The site on pyrrolidone-carboxylate peptidase posed a mixed chemical problem. It offered the edge of a β-strand, with backbone groups available for hydrogen bonding, beside a helical surface and several charged side chains. A binder had to cover this surface while leaving its polar groups with suitable partners. The starting design was a 64-residue minibinder that laid its third strand along that edge and its helix against the target's helix.

Target sequence: MLRILLTAFRPFDDWDQNASWLALQALTRDLPPQLSEAVEITTRLYPVDYKELRPRLAMDLQASYDVVLLIGQAAGSAAVRLEQFALNACRQRGDTPETVRSLEAEGPPAYRSDLPLGDWTRRLRECGVPTELSLHAGDYLCNAAMYWSHYLLESAGRRPLVAFVHLPLDVSQTARLERPLPSLPSEISAHALRLLVTWAAETVSPSAAIVSAIPAKRGEA

Starting binder: MKKIIFEYNKENNELSLKLKDENSILVITYTQSGDKPFSEIDKKLLKEQVEYMKELIKKFILKP

This is the structural model for those sequences.
């Protein structure tokens, strides 16, 4: 049985929920038997805090996962975003524009996801999910989570199969805003994640026939 | 045999639910920020996580 780690973040800024966790809750409420019998799913909810995140990732990644999907909230995005690169860089409050801090002083300048994100972007769009391929996460903590996941796995002598997925806000988060923001229902985001888990499992074990059993949105049932 | 394992790890402030039957395993882990007294937001989030876990347990028990 393949083992996949899905992570989300706690609420931050002025939000009292996080779209990443709402989508994981929707996913876990509705797992098709073909998927749940092929993949052991572990979900984790992380604090939005650099000091806590790195040691928690280091501890959690000691377990043997075949794939790690990190999921975050992108307020203002109208689409699911698949992040191609993680940069060895962060900024702290008070840093000048010419100051760039490394996440890992001895680490490479970037990691490129080894998952077929371009193909996944196209396939999600074909299933009716608004999706784009993004060059990098842009958020300091989301980028840091992706970078550290690659770094920690690689440092342990393991091949990193890691991706970061940014989700739009859920409709419940935007419903009462005076200023409208883009949103996607968590059920749609969960469907996207279900497809990504299925395709990740096929990437690791190509003989598994999971894809044909998971209906795409809009007519593949 | 269905197995429901609900654990709290004090060292990590981790609440976990493992739902296991003969063919499937689902693990849900909620981690509380660990080195300060719980804020009102922390207490609300913990309550919501427990209710979510209870919902999953009920669905798992009722699954054929």
């Amino acid at each position: 049985m393949l083992r996949i780690l899905l992570t989300a973040f706690r609420p931050f800024d002025d939000w009292d929920q996080n779209a990443s966790w709402l989508a994981l809750q929707a996913l876990t409420r509705d797992l098709p038997p073909q998927l749940s019998e092929a993949v052991e799913i572990t979900t984790r909810l992380y604090p939005v805090d650099y000091k806590e995140l790195r040691p928690r990732l280091a501890m959690d990644l000691q377990a043997s996962y075949d794939v790690v999907l990190l999921i975050g909230q992108a307020a203002g995005s109208a689409a699911v975003r698949l992040e191609q690169f993680a940069l060895n860089a962060c900024r702290q409050r008070g840093d000048t524009p010419e100051t760039v801090r490394s996440l890992e002083a001895e680490g490479p300048p970037a990691y490129r996801s080894d998952l077929p994100l371009g193909d996944w972007t196209r396939r999600l769009r074909e299933c009716g999910v608004p999706t784009e391929l993004s060059l990098h996460a842009g958020d300091y903590l989301c980028n840091a989570a992706m970078y550290w996941s690659h770094y920690l796995l690689e440092s342990a002598g393991r091949r990193p199969l890691v991706a970061f997925v940014h989700l739009p806000l859920d409709v419940s988060q935007t419903a009462r805003l005076e200023r409208p923001l883009p949103s996607l229902p968590s059920e749609i985001s969960a469907h996207a994640l279900r497809l990504l888990v299925t395709w990740a499992a096929e990437t690791v074990s190509p003989s598994a026939a999971i894809v044909s059993a998971i209906p795409a949105k809009r007519g593949e049932a | 045999m269905k197995k429901i394992i609900f654990e709290y790890n004090k060292e990590n402030n981790e609440l976990s639910l493992k739902l296991k039957d003969e063919n499937s395993i689902l693990v849900i882990t909620y981690t509380q920020s660990g080195d300060k007294p719980f804020s009102e937001i922390d207490k609300k989030l913990l309550k919501e996580q427990v209710e979510y876990m209870k919902e999953l347990i009920k669905k798992f028990i009722l699954k054929p």

All structures and outcomes here were computed, and no affinity was measured. A script chose the mutations, and each trial was built on and compared with the current lead.

## Trial 1: Q32P

Q32P was predicted to strengthen binding, and it became the current lead. Position 32, in the loop after the binder's third strand, held target Arg56 through a backbone hydrogen bond, which proline preserved. Elsewhere, binder Asn23 and Ile25 gained backbone bonds to target Val39, while others were lost, including that from binder Thr29 to target Leu45. Proline restricts the backbone, so it may have steadied a useful loop shape.

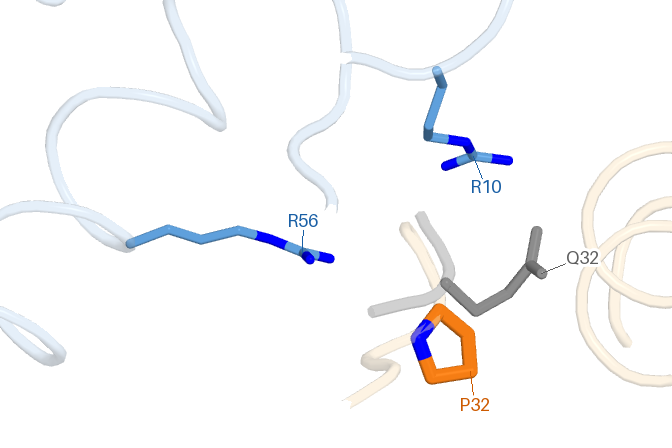
Q32P near target Arg10 and Arg56, with the old side chain gray, the new one orange and target residues blue. The close-ups each come from a single predicted structure, whose polar contacts are dashed; the discussion ignores those that don't recur across predictions.

## Trial 2: V27H and G34Y

With V27H and G34Y, predicted affinity was lower. Binder His27 kept valine's backbone bonds to target Ile41 and Thr43 and its contact with Thr42. In the loop, Tyr34 reached target Glu52, where glycine had made no lasting contact. However, the bonds to target Val39 disappeared, as did the one from binder Thr31 to target Arg56. Replacing a flexible glycine may have disturbed the loop, though neither mutation was tested alone.

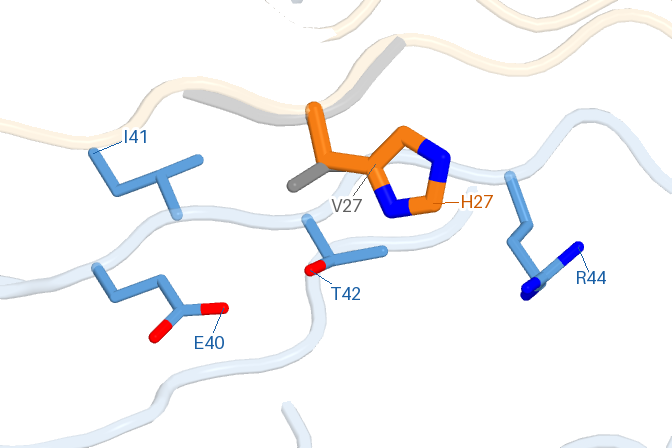
V27H beside target Glu40, Ile41, Thr42 and Arg44.

## Trial 3: Y30R, S33K and I41H

Together, Y30R, S33K and I41H were predicted to impair binding severely. Binder Tyr30 had rested against target Leu45, which arginine only grazed. Lys33 lost serine's hydrogen bonds to target Arg10 and Glu52, while His41, in the binder's helix, picked up a contact with target Asp16. Bringing positive charges toward target Arg10 and Arg56, at the expense of nonpolar contact and hydrogen bonds, was a plausible cause.

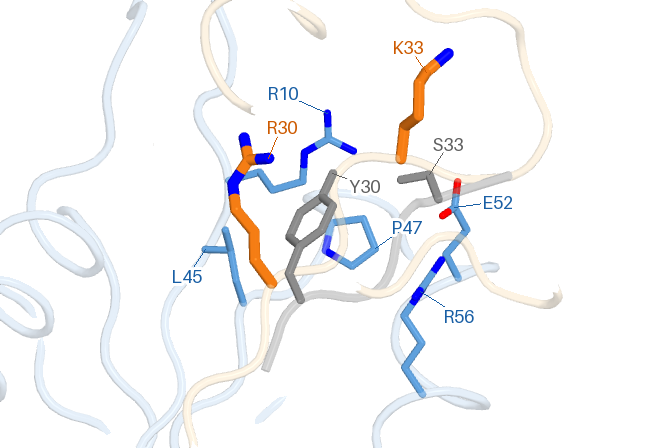
S33K and Y30R among target Arg10, Leu45, Pro47, Glu52 and Arg56.

## Trial 4: I25M

I25M was predicted to weaken binding. Near the start of the binder's third strand, isoleucine had touched target Met1 and Glu40 and made backbone bonds to Val39 and Ile41. Methionine retained only the Glu40 and Ile41 interactions, and binder Asn23 also let go of target Val39. A β-branched side chain favors an extended backbone, so the more flexible methionine may have let this end of the pairing fray.

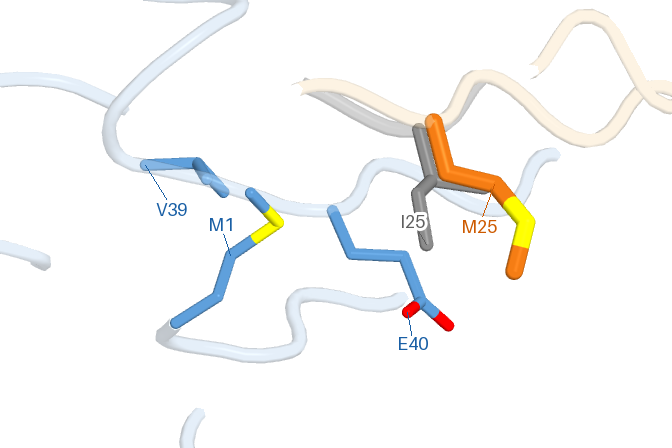
I25M with target Met1, Val39 and Glu40.

## Trial 5: V27H, T29F and K63S

The combination of V27H, T29F and K63S was predicted to boost binding, and all three were carried forward. Binder Phe29 gave up threonine's hydrogen bond to target Arg44 but lay across both Thr42 and Arg44, keeping the backbone bond to Thr43. An aromatic ring suits such a surface, since it can cover a threonine methyl group and the flat face of an arginine. His27 again preserved valine's contacts, and Ser63 lost lysine's marginal contact with target Leu31. Phe29 seemed the likeliest contributor, but it was not isolated. The gain came despite the loss of the backbone bonds to target Val39.

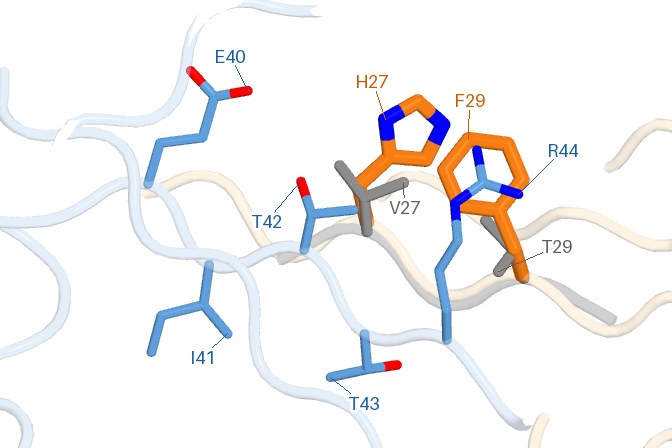
T29F and V27H along target Glu40, Ile41, Thr42, Thr43 and Arg44.

## Trial 6: D42F, E55Y and L56Y

Predicted affinity was far lower with D42F, E55Y and L56Y, all in the binder's helix. Asp42 and Glu55 had formed salt bridges with target Arg10 and Arg29, respectively, and Leu56 had fitted against target Thr28 and Arg29. The mutant could not be placed reliably on the target, so its contacts could not be read. Lost charge pairing and crowding by the rings were both possible causes.

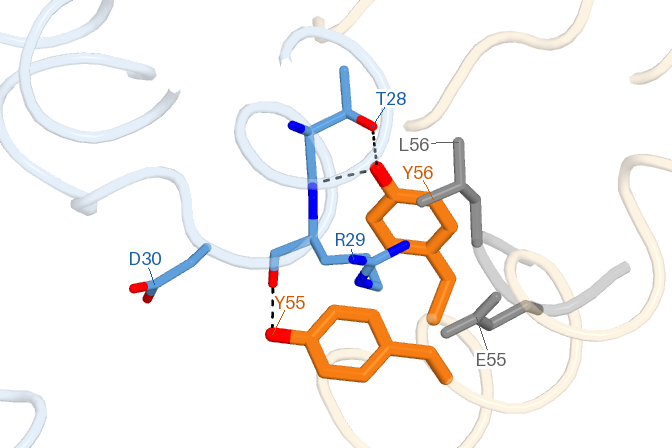
L56Y and E55Y near target Thr28, Arg29 and Asp30.

## Trial 7: F29E

On its own, F29E was predicted to diminish binding sharply. Binder Glu29 formed a salt bridge with target Arg44, but it lost the ring's contact with Thr42 and sat near the like charge of target Asp60. Binder Glu14 also lost its own bridge to Arg44. The new charge pair apparently just displaced an existing one while sacrificing nonpolar coverage.

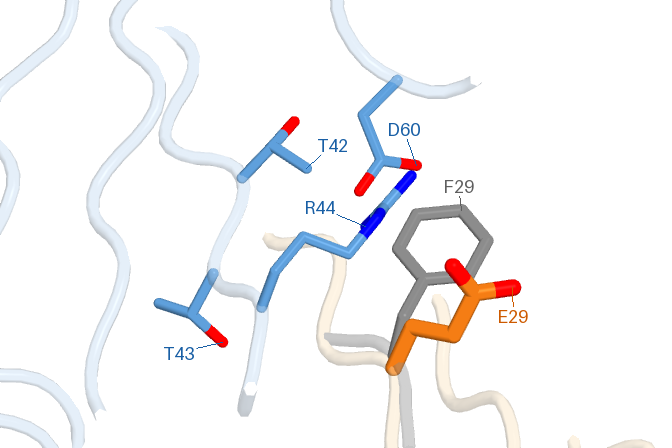
F29E with target Thr42, Thr43, Arg44 and Asp60.

## Trial 8: S24A

S24A left predicted affinity essentially unchanged and was not kept. At the start of the binder's third strand, serine had touched target Ser36, whereas alanine touched Pro32. Binder Ile25 regained its bond to target Val39, while contacts with target Glu37 and Leu31 were lost. These exchanges may have balanced out, and the serine hydroxyl appeared dispensable.

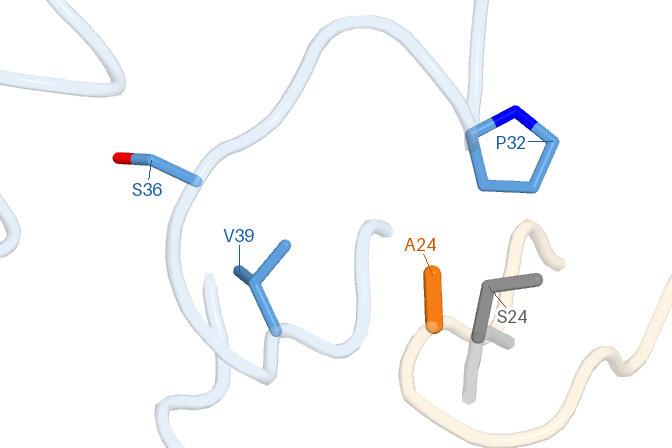
S24A near target Pro32, Ser36 and Val39.

## Trial 9: D21G and Y30F

Pairing D21G with Y30F was predicted to improve binding, and this design became the current lead. Binder Phe30 kept tyrosine's contact with target Leu45 and added one with Arg10. Binder Thr31 gained a backbone bond to that arginine, and Ile25 recovered its bond to target Val39. Removing the hydroxyl may have let the ring settle more closely. Position 21 had no persistent target contact as either residue, but glycine could have helped indirectly through its loop, so the credit remained undivided.

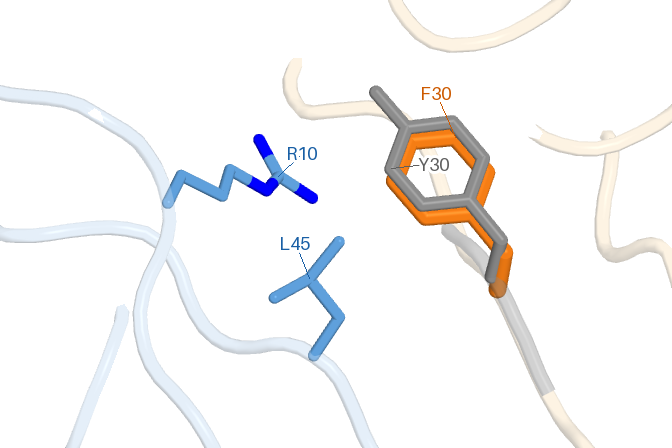
Y30F with target Arg10 and Leu45.

## Trial 10: I25V

I25V was predicted to leave binding about the same, and isoleucine stayed. Valine reproduced the contacts with target Met1 and Glu40 and the backbone bonds to Val39 and Ile41. Set beside the methionine result, this suggested that β-branching mattered more at binder position 25 than side-chain length.

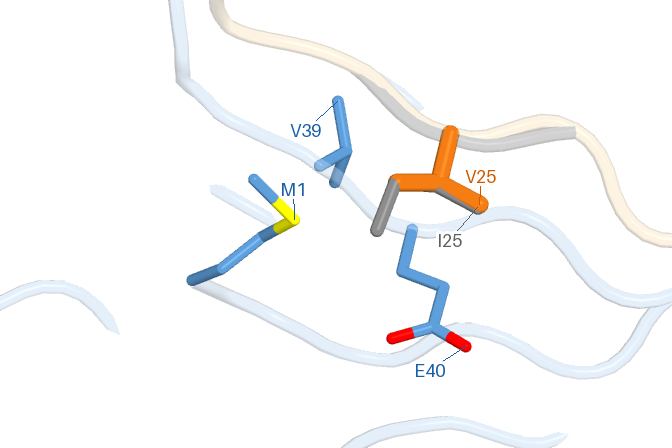
I25V with target Met1, Val39 and Glu40.

## Trial 11: F29N, S33T and E55P

F29N, S33T and E55P together were predicted to weaken binding greatly. Binder Asn29 still touched target Thr42 and Arg44, though with a smaller, polar side chain. Thr33 lacked serine's hydrogen bonds to target Arg10 and Glu52, and Pro55 lost glutamate's hold on target Arg29. Proline also tends to disrupt a helix. With the backbone bonds from binder Ile25 gone too, the damage was too widespread to assign to one mutation.

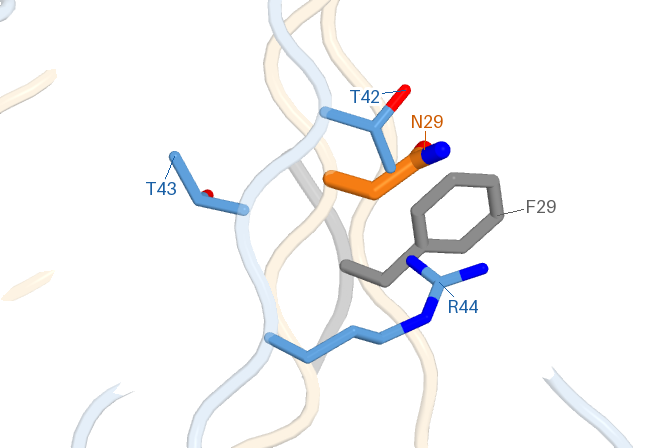
F29N beside target Thr42, Thr43 and Arg44.

## Trial 12: N23M and E55Q

For N23M with E55Q, predicted affinity was much lower. Binder Met23 touched target Glu37 in place of asparagine's backbone bond to Val39. Gln55 still hydrogen-bonded to target Arg29 but, being neutral, could not form the salt bridge. Since the Val39 bonds had been lost in the improved design of trial 5, the missing charge was an attractive explanation, though an unproven one.

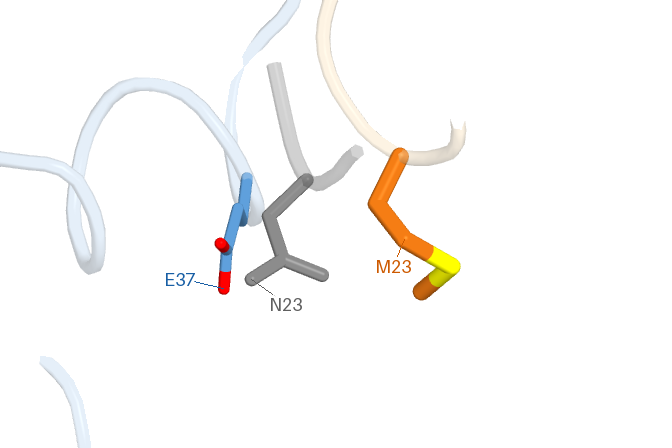
N23M near target Glu37.

## Trial 13: E14Y and L45M

E14Y and L45M were predicted to impair binding substantially. On the binder's second strand, Tyr14 exchanged the salt bridge with target Arg44 for a contact with Met59 and a hydrogen bond to Asp60. In the binder's helix, Met45 touched target Pro11 where leucine had touched Arg10, and binder Phe30 also lost Arg10. The new contacts apparently could not replace those around the arginines.

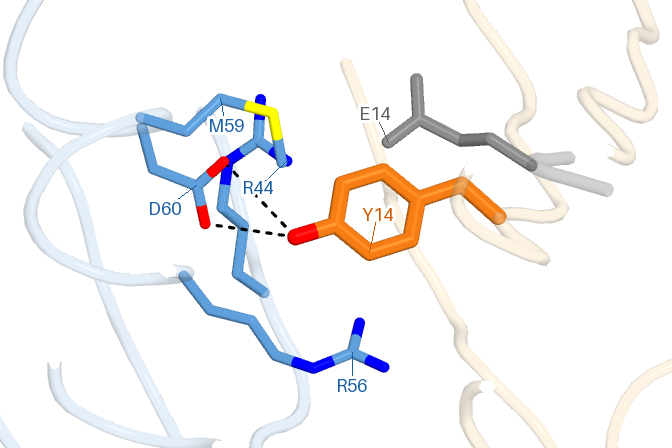
E14Y among target Arg44, Arg56, Met59 and Asp60.

## Trial 14: I28V and F29E

Combining I28V with F29E was predicted to diminish binding heavily. Binder position 28 only brushed target Thr43 as either residue. Glu29 again bridged to target Arg44 and lost Thr42, and binder Phe30 slipped from target Arg10. This time neither repulsion from target Asp60 nor loss of the binder's Glu14 bridge appeared, which pointed to the missing ring as the problem common to both F29E trials.

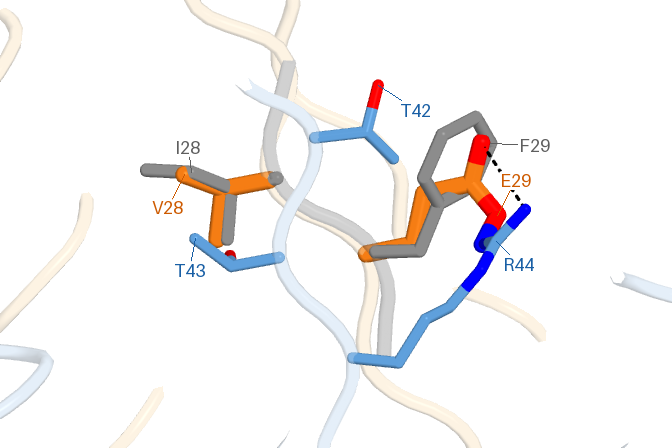
F29E and I28V along target Thr42, Thr43 and Arg44.

## Trial 15: I28Y, P32A and S33D

With I28Y, P32A and S33D, predicted affinity was markedly lower. Binder Tyr28 reached target Trp21, and Ala32 kept the backbone bond to target Arg56, but neighboring Thr31 lost its own bond to that arginine. Asp33 lacked serine's hydrogen bonds to target Arg10 and Glu52 and only skimmed Arg10 and Arg56, despite its complementary charge. The loop probably depended on precise geometry, although the mutations could not be separated.

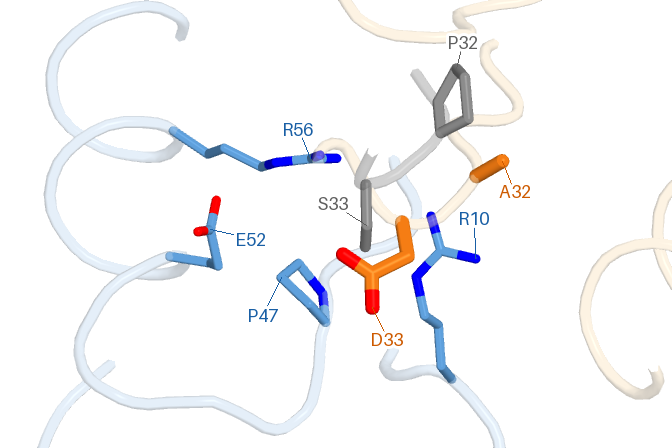
S33D and P32A among target Arg10, Pro47, Glu52 and Arg56.

## What this target wants

The best design overall came from trial 9 and carried D21G, V27H, T29F, Y30F, Q32P and K63S. Its predicted affinity was far higher than that of the starting design, and its interface was modelled with confidence.

Final binder: MKKIIFEYNKENNELSLKLKGENSILHIFFTPSGDKPFSEIDKKLLKEQVEYMKELIKKFILSP

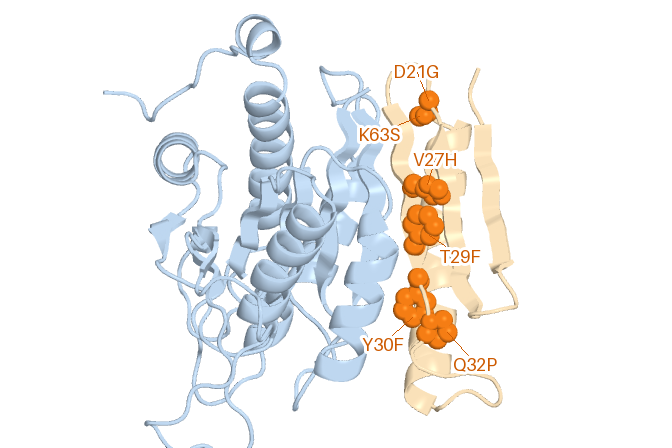
The final complex, with the target pale blue, the binder pale orange and side chains that differ from the start as orange spheres.

The predictions favored a binder strand paired with target Val39, Ile41 and Thr43, with a β-branched residue at binder position 25. Phenylalanine suited position 29, over target Thr42 and Arg44, and position 30, against target Arg10 and Leu45. In the following loop they favored Pro32, with backbone bonds to target Arg56, and a small Ser33 bonding to target Arg10 and Glu52.

Around this core, the best model paired binder Glu14 with target Arg44 and binder Glu55 with target Arg29. Binder Gln49, Tyr52 and Leu56 covered the target helix from Trp21 to Arg29, and binder Lys59 paired with target Asp30, though of these four only Leu56 was ever varied.

The clearest things to avoid, by prediction, were glutamate at binder position 29 and methionine at 25. Every design that replaced Glu14, Ser33 or Glu55 also had much lower predicted affinity, although each carried other mutations. Overall, the predictions favored aromatic cover along the paired strand, with the existing salt bridges and loop hydrogen bonds left intact.